# Substitutions in a nanobody against a DUF982 protein

The starting nanobody lay against a mostly helical patch of a DUF982 domain-containing protein from Hyphomicrobiales, leaning mainly on CDR2. Every structure and binding outcome here is a computational prediction, and none comes from an assay.

Target: MHDKLFHSPVALTVGLGFKREIASLAEMHDFLTNWTTSRRGPLYRNAVEACGLALEGCITRDQARHALVEFAEATGILWPEIEPVIVARAVARGHGGYAA

Starting nanobody: EVQLLESGGGEVQPGGSLRLSCAASGFTLSNYIMSWYRQAPGKQREWVSTILRYGFTYYAESVKGRFTISRDNAKNTLYLQMSSLRAEDTAVYYCAKHLGEDDEDDEDVENGKYWGQGTLVTVKP

Backbone model:
Amino acid sequence: MHDKLFHSPVALTVGLGFKREIASLAEMHDFLTNWTTSRRGPLYRNAVEACGLALEGCITRDQARHALVEFAEATGILWPEIEPVIVARAVARGHGGYAA
Amino acid sequence: EVQLLESGGGEVQPGGSLRLSCAASGFTLSNYIMSWYRQAPGKQREWVSTILRYGFTYYAESVKGRFTISRDNAKNTLYLQMSSLRAEDTAVYYCAKHLGEDDEDDEDVENGKYWGQGTLVTVKP
């Protein structure tokens, strides 16, 4: 049993508003490795380094998951918990939906 | 050449405090993930604490609330402030530099890290 999952996935908004769920350290690593180079600030680096520490068994998966959530919140890519009602209202008022 | 020199170990009473130092040379300490590990006689080396490049810190559950990792970038030195010491904290404490993206895995690297020589902490019974 080499692959272990987060207690719950982290849902992110990617691309043109698509949902991507990150459920493991391996998926977290893959996502962060492909993150745009020009936006790699302190919270990005914390998430990458926390992921590495969790893979080494130093910190827990949940601590690494928290670092990913903090990064996602700061960059505005965390998937909203309560949708699609907001999207429907935005369309009715002529607003666009969420964008990544 | 990467060098790590630990100091500040010694004998202390239960409940006492010590501050360990790790003087780094051959690299800028704040550009790398830095850790403390410890090894009691007859046991495997155990992770104690880590400070990340931007200053985020993490602790093993057994030391959380009692130990504080920090650094002084001007002195290129890593610290471990230990308080409320217990007999089970008796060990040789090692400073470790994690490999960075630009580092090569060479013969001086063990388990993905450069290691110091260690400093002995003894908590008296």
């Amino acid at each position: 049993m080499h692959d272990k999952l987060f207690h719950s996935p982290v849902a992110l908004t990617v691309g043109l508003g698509f949902k991507r769920e990150i459920a493991s350290l391996a998926e977290m690593h893959d996502f962060l490795t492909n993150w745009t180079t020009s936006r790699r600030g302190p919270l990005y680096r914390n998430a990458v380094e926390a992921c590495g520490l969790a893979l080494e068994g130093c910190i827990t998966r949940d601590q690494a998951r928290h670092a990913l959530v903090e990064f996602a919140e700061a960059t505005g890519i965390l998937w909203p918990e309560i949708e699609p009602v907001i999207v429907a209202r935005a369309v009715a008022r002529g607003h666009g939906g969420y964008a990544a | 050449e990467v060098q790590l020199l630990e100091s500040g170990g010694g004998e202390v009473q239960p409940g006492g405090s010590l501050r360990l130092s790790c003087a780094a040379s051959g690299f800028t300490l704040s550009n790398y993930i830095m850790s403390w590990y410890r090894q009691a006689p007859g046991k495997q080396r155990e992770w104690v604490s880590t400070i990340l490049r931007y200053g985020f810190t993490y602790y093993a559950e057994s030391v959380k609330g009692r130990f504080t990792i920090s650094r002084d970038n001007a002195k290129n030195t890593l610290y471990l402030q230990m308080s409320s010491l217990r007999a089970e904290d008796t060990a040789v404490y090692y400073c470790a530099k994690h490999l960075g993206e630009d580092d090569e895995d060479d013969e001086d690297v063990e388990n993905g890290k450069y290691w110091g020589q260690g400093t002995l902490v003894t908590v008296k019974p």

Numbering is sequential along each chain and follows no antibody scheme. In CDR2, the binder's R53 formed a salt bridge with target E49 but also sat near the like charge of target R45. Binder residues T50, L52, Y54, F56 and Y58 packed across the site. Beyond CDR2, I33 touched target E49, framework W47 rested on target C58 and I59, and K113 paired with target E56.

Each candidate was made from, and compared with, the best design so far, called the template.

## Y58→F

The binder's Y58 lay against target I59 and Q63. With phenylalanine there, predicted affinity decreased. The candidate could not be placed reliably, so the cause is uncertain, although the substitution removed only a hydroxyl.

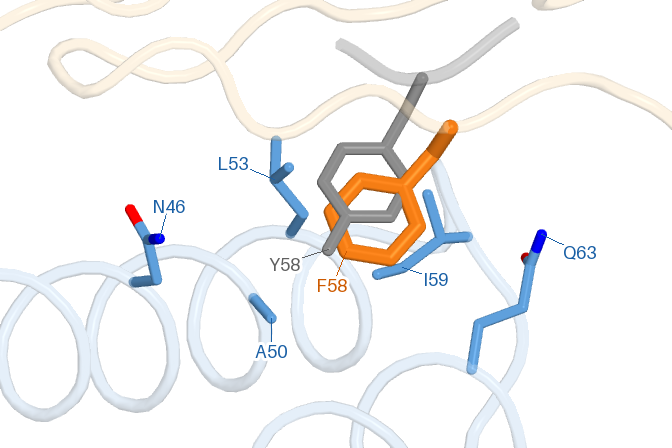
Y58→F, with the old side chain in gray, the new one in orange, and target N46, A50, L53, I59 and Q63 in blue. Dashes in these pictures mark polar contacts in a single prediction; some don't hold up in repeat predictions, and the text doesn't count them.

## Y54→D

Aspartate replaced the binder's Y54, whose ring rested on target P42 and R45. This candidate ranked lower, and no dependable binding arrangement emerged. An acid might complement R45, but aspartate may have been too short to make up for the lost ring.

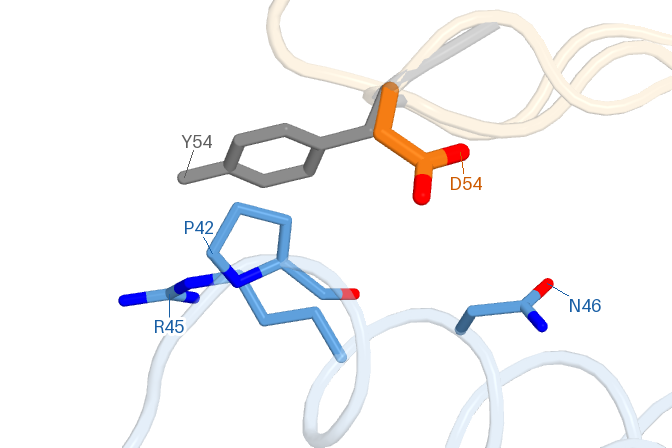
Y54→D laid onto the template's pose, near target P42, R45 and N46.

## F56→H

The binder's F56, which touched target N46, became histidine. The calculation disfavored the change and left the complex poorly defined. A smaller, more polar ring may cover this surface less well.

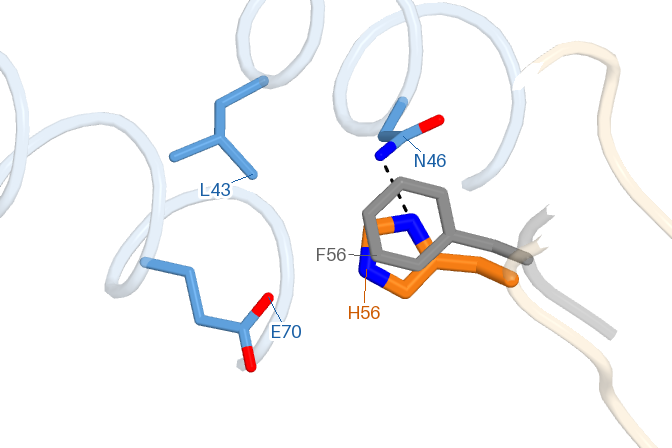
F56→H beside target L43, N46 and E70.

## T50→I/Y54→E

Two CDR2 residues changed together: T50, which touched target L53, and Y54, over target P42 and R45. Predicted affinity increased, and the candidate became the template.

I50 reached target C58 as well as L53, while E54 kept the tyrosine's packing partners and formed a salt bridge with R45. Elsewhere, binder Y59 gained a backbone hydrogen bond to target Q63, R53 no longer crowded target R45, and K113 lost its salt bridge. Added hydrophobic contact and better charge pairing are both plausible reasons, but neither substitution was tested alone.

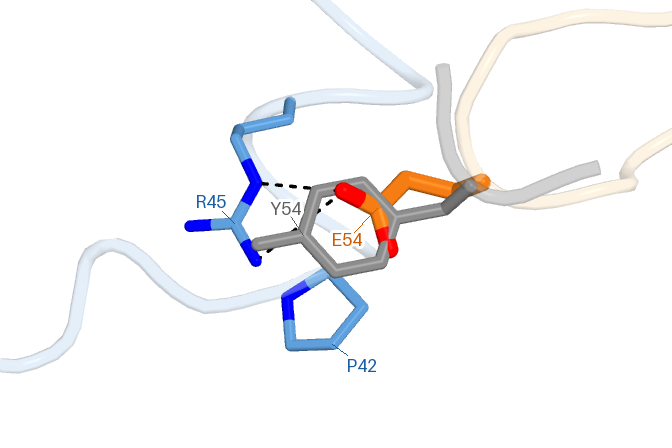
Y54→E beside target P42 and R45.

## E54→F

Phenylalanine took the place of E54, the new charge partner of target R45. The candidate was predicted to bind worse. The ring still lay on target P42 and R45 but could form no salt bridge, suggesting that glutamate's charge contributed beyond packing.

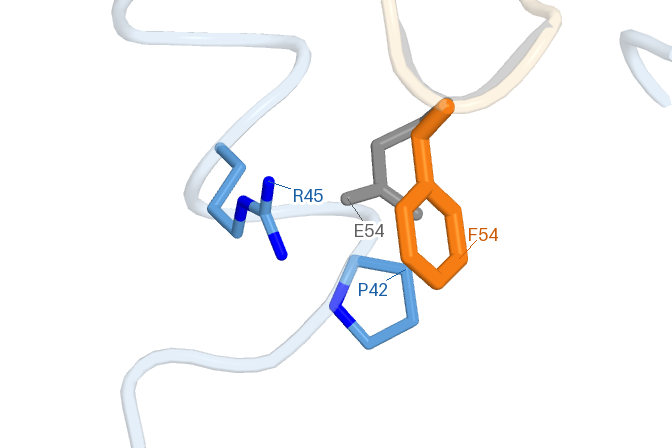
E54→F with target P42 and R45.

## Y59→R

In CDR2, Y59 met target Q63 through a backbone hydrogen bond. Substituting arginine left predicted affinity essentially unchanged, so the template kept tyrosine. The bond persisted, as might be expected of a contact that does not use the side chain.

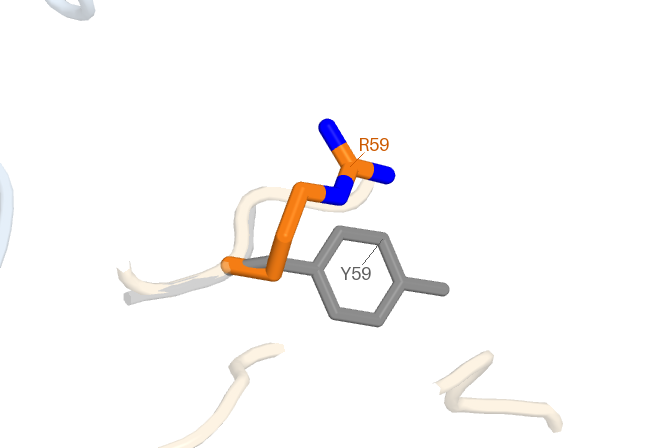
Y59→R, with no target residue close enough to be drawn.

## L52→S

Serine replaced the CDR2 residue L52, which nestled among target N46, E49 and L53. Predicted affinity decreased sharply, and the model found no convincing placement. A small polar side chain probably could not fill the space that leucine occupied in the middle of the site.

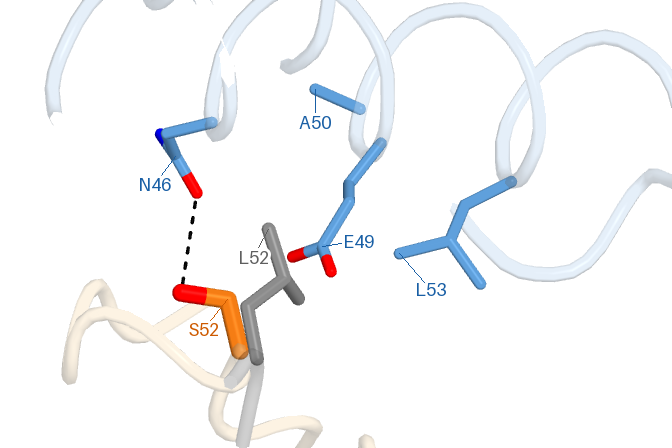
L52→S among target N46, E49, A50 and L53.

## R53→W

The binder's R53 held target E49 through packing, a salt bridge and a backbone hydrogen bond. With tryptophan in its place, the candidate ranked far lower. Its contacts could not be assigned with confidence, but a bulky neutral ring cannot pair charges with E49, which likely mattered.

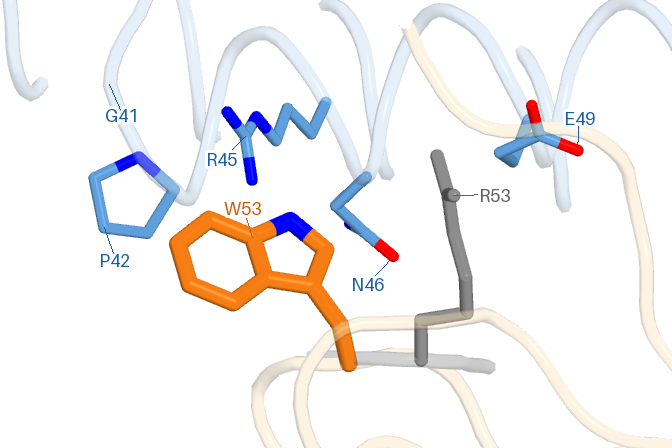
R53→W near target G41, P42, R45, N46 and E49.

## R53→H/Y58→W

This candidate altered both R53, the partner of target E49, and Y58, which in this template hydrogen-bonded to target N46 and touched A50, I59 and Q63. By the model, it was much less likely to bind, and its position was uncertain. Histidine is short and mostly neutral, while tryptophan is larger than tyrosine and lacks its hydroxyl. Either or both could have been responsible.

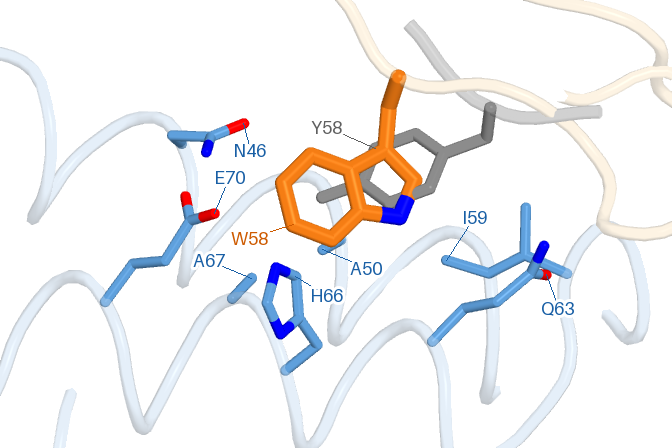
Y58→W with surrounding target residues, including N46, A50, I59 and Q63.

## Y58→H

Next, Y58 alone became histidine, changing the ring that linked target N46 with A50, I59 and Q63. The calculation strongly disfavored it and gave no trustworthy complex. Histidine can form hydrogen bonds, but may lack the reach to serve N46 as tyrosine did.

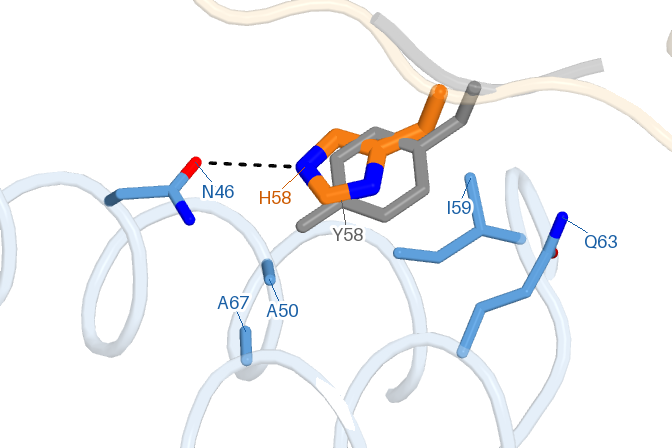
Y58→H near target N46, A50, I59, Q63 and A67.

## F56→H with I50 and E54

Histidine was tried at binder position 56 in this template, where F56 covered target L43 as well as N46. The candidate was predicted to bind much worse. Its geometry was unresolved, but both results at this position suggest a need for phenylalanine's nonpolar surface.

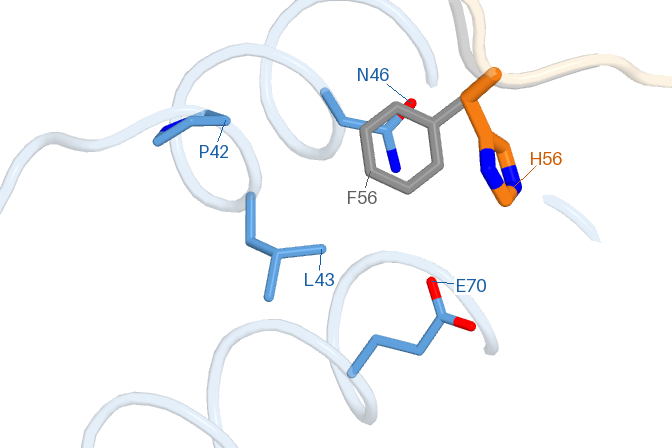
F56→H laid onto the template's pose, near target P42, L43, N46 and E70.

## I33→P

In CDR1, proline replaced I33, which leaned on target E49 and L53. The candidate ranked higher and became the template.

P33 touched the same residues, but the surrounding contacts shifted. Binder L52 gained target A50 and lost N46, while binder H98 gained target C58. Binder W47 lost contact with target C58, and binder Y58 with target I59. Proline's compact, rigid ring may have let the nanobody seat differently, though these exchanges do not clearly explain the gain.

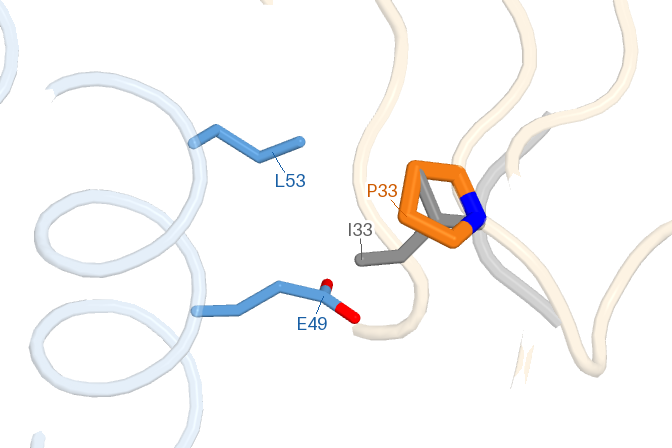
I33→P against target E49 and L53.

## H98→I

The CDR3 residue H98, now resting on target L53 and C58, became isoleucine. Predicted affinity decreased. I98 only grazed those residues, so the shape of histidine's ring apparently counted for more than added hydrophobicity.

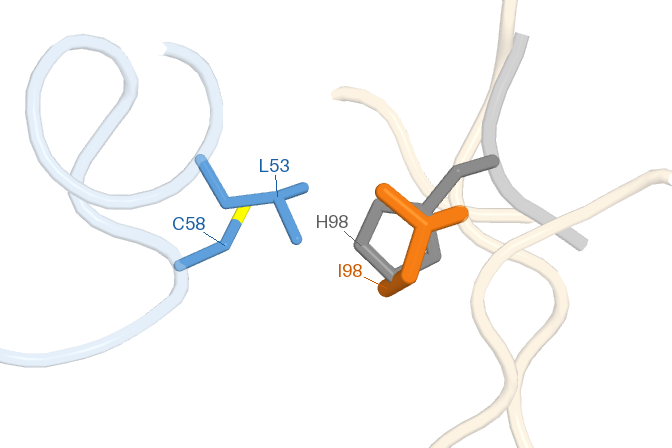
H98→I beside target L53 and C58.

## E54→I

Isoleucine replaced the binder's E54, which lay over target P42 and paired with R45. This candidate ranked far lower and had no reliable placement. As with phenylalanine, losing the charge is a likely cause, while the earlier aspartate result suggests that length matters too.

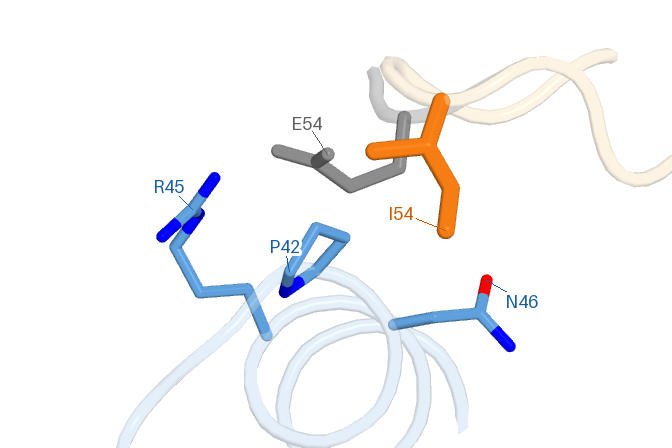
E54→I near target P42, R45 and N46.

## Y59→R with P33

Arginine was tried at binder position 59 in the proline-containing template, where Y59 still made its backbone hydrogen bond to target Q63. This time the calculation favored it, and R59 was carried forward. The same bond remained and no new contact appeared, so the contacts do not explain why a previously neutral substitution helped.

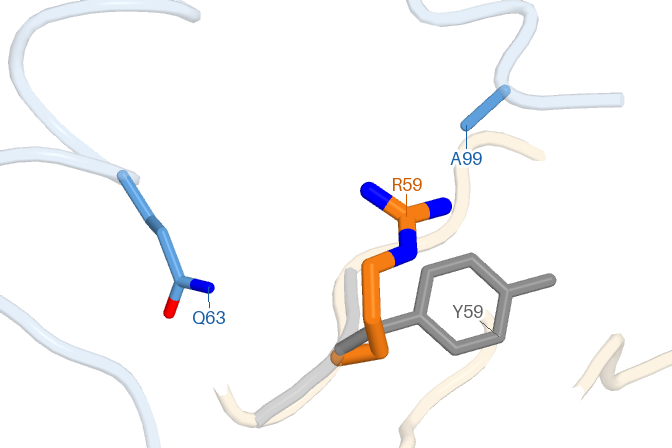
Y59→R with the old binder laid onto the new pose, near target Q63 and A99.

## Y58→F with P33, I50, E54 and R59

In this template, the binder's Y58 hydrogen-bonded to target N46 and touched Q63. With phenylalanine there, the candidate was predicted to bind far worse, and no clear complex emerged. Loss of the bond to N46 is a plausible cause, though the hydroxyl also seemed to matter in the starting design, where that bond was not seen.

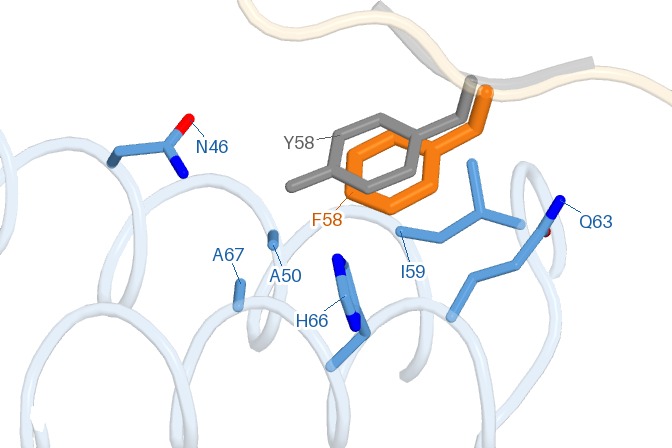
Y58→F among target N46, A50, I59, Q63, H66 and A67.

## The final design

The best design carried I33→P/T50→I/Y54→E/Y59→R. It was predicted to bind far better than the starting nanobody, with a confidently modelled interface.

Final nanobody: EVQLLESGGGEVQPGGSLRLSCAASGFTLSNYPMSWYRQAPGKQREWVSIILREGFTYRAESVKGRFTISRDNAKNTLYLQMSSLRAEDTAVYYCAKHLGEDDEDDEDVENGKYWGQGTLVTVKP

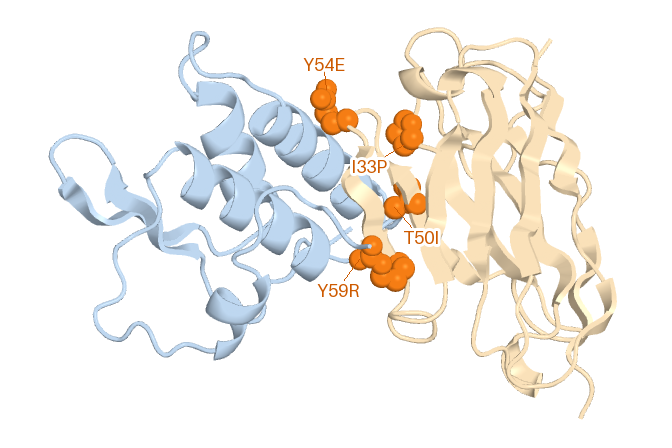
The final complex, with the target in pale blue, the binder in pale orange and the substituted side chains as orange spheres.

## What this target wants

The predictions favor an interface carried by CDR2, with long, charged side chains matching the target's charges: binder R53 for target E49, and binder E54 for target R45. Beside them, they favor leucine at binder position 52 against target A50 and L53, phenylalanine at 56 over target L43 and N46, and tyrosine at 58 offering its hydroxyl to N46.

Around this core, the calculation preferred proline at binder position 33 and histidine at 98. Isoleucine at 50 suited the hydrophobic patch around target L53, though its own contribution was not isolated, and arginine at 59 helped only once P33 was present.

The substitutions to avoid, by these predictions, are those that remove either salt bridge, put a short acid at binder position 54, make 52 or 56 smaller and more polar, or exchange Y58 for another aromatic ring.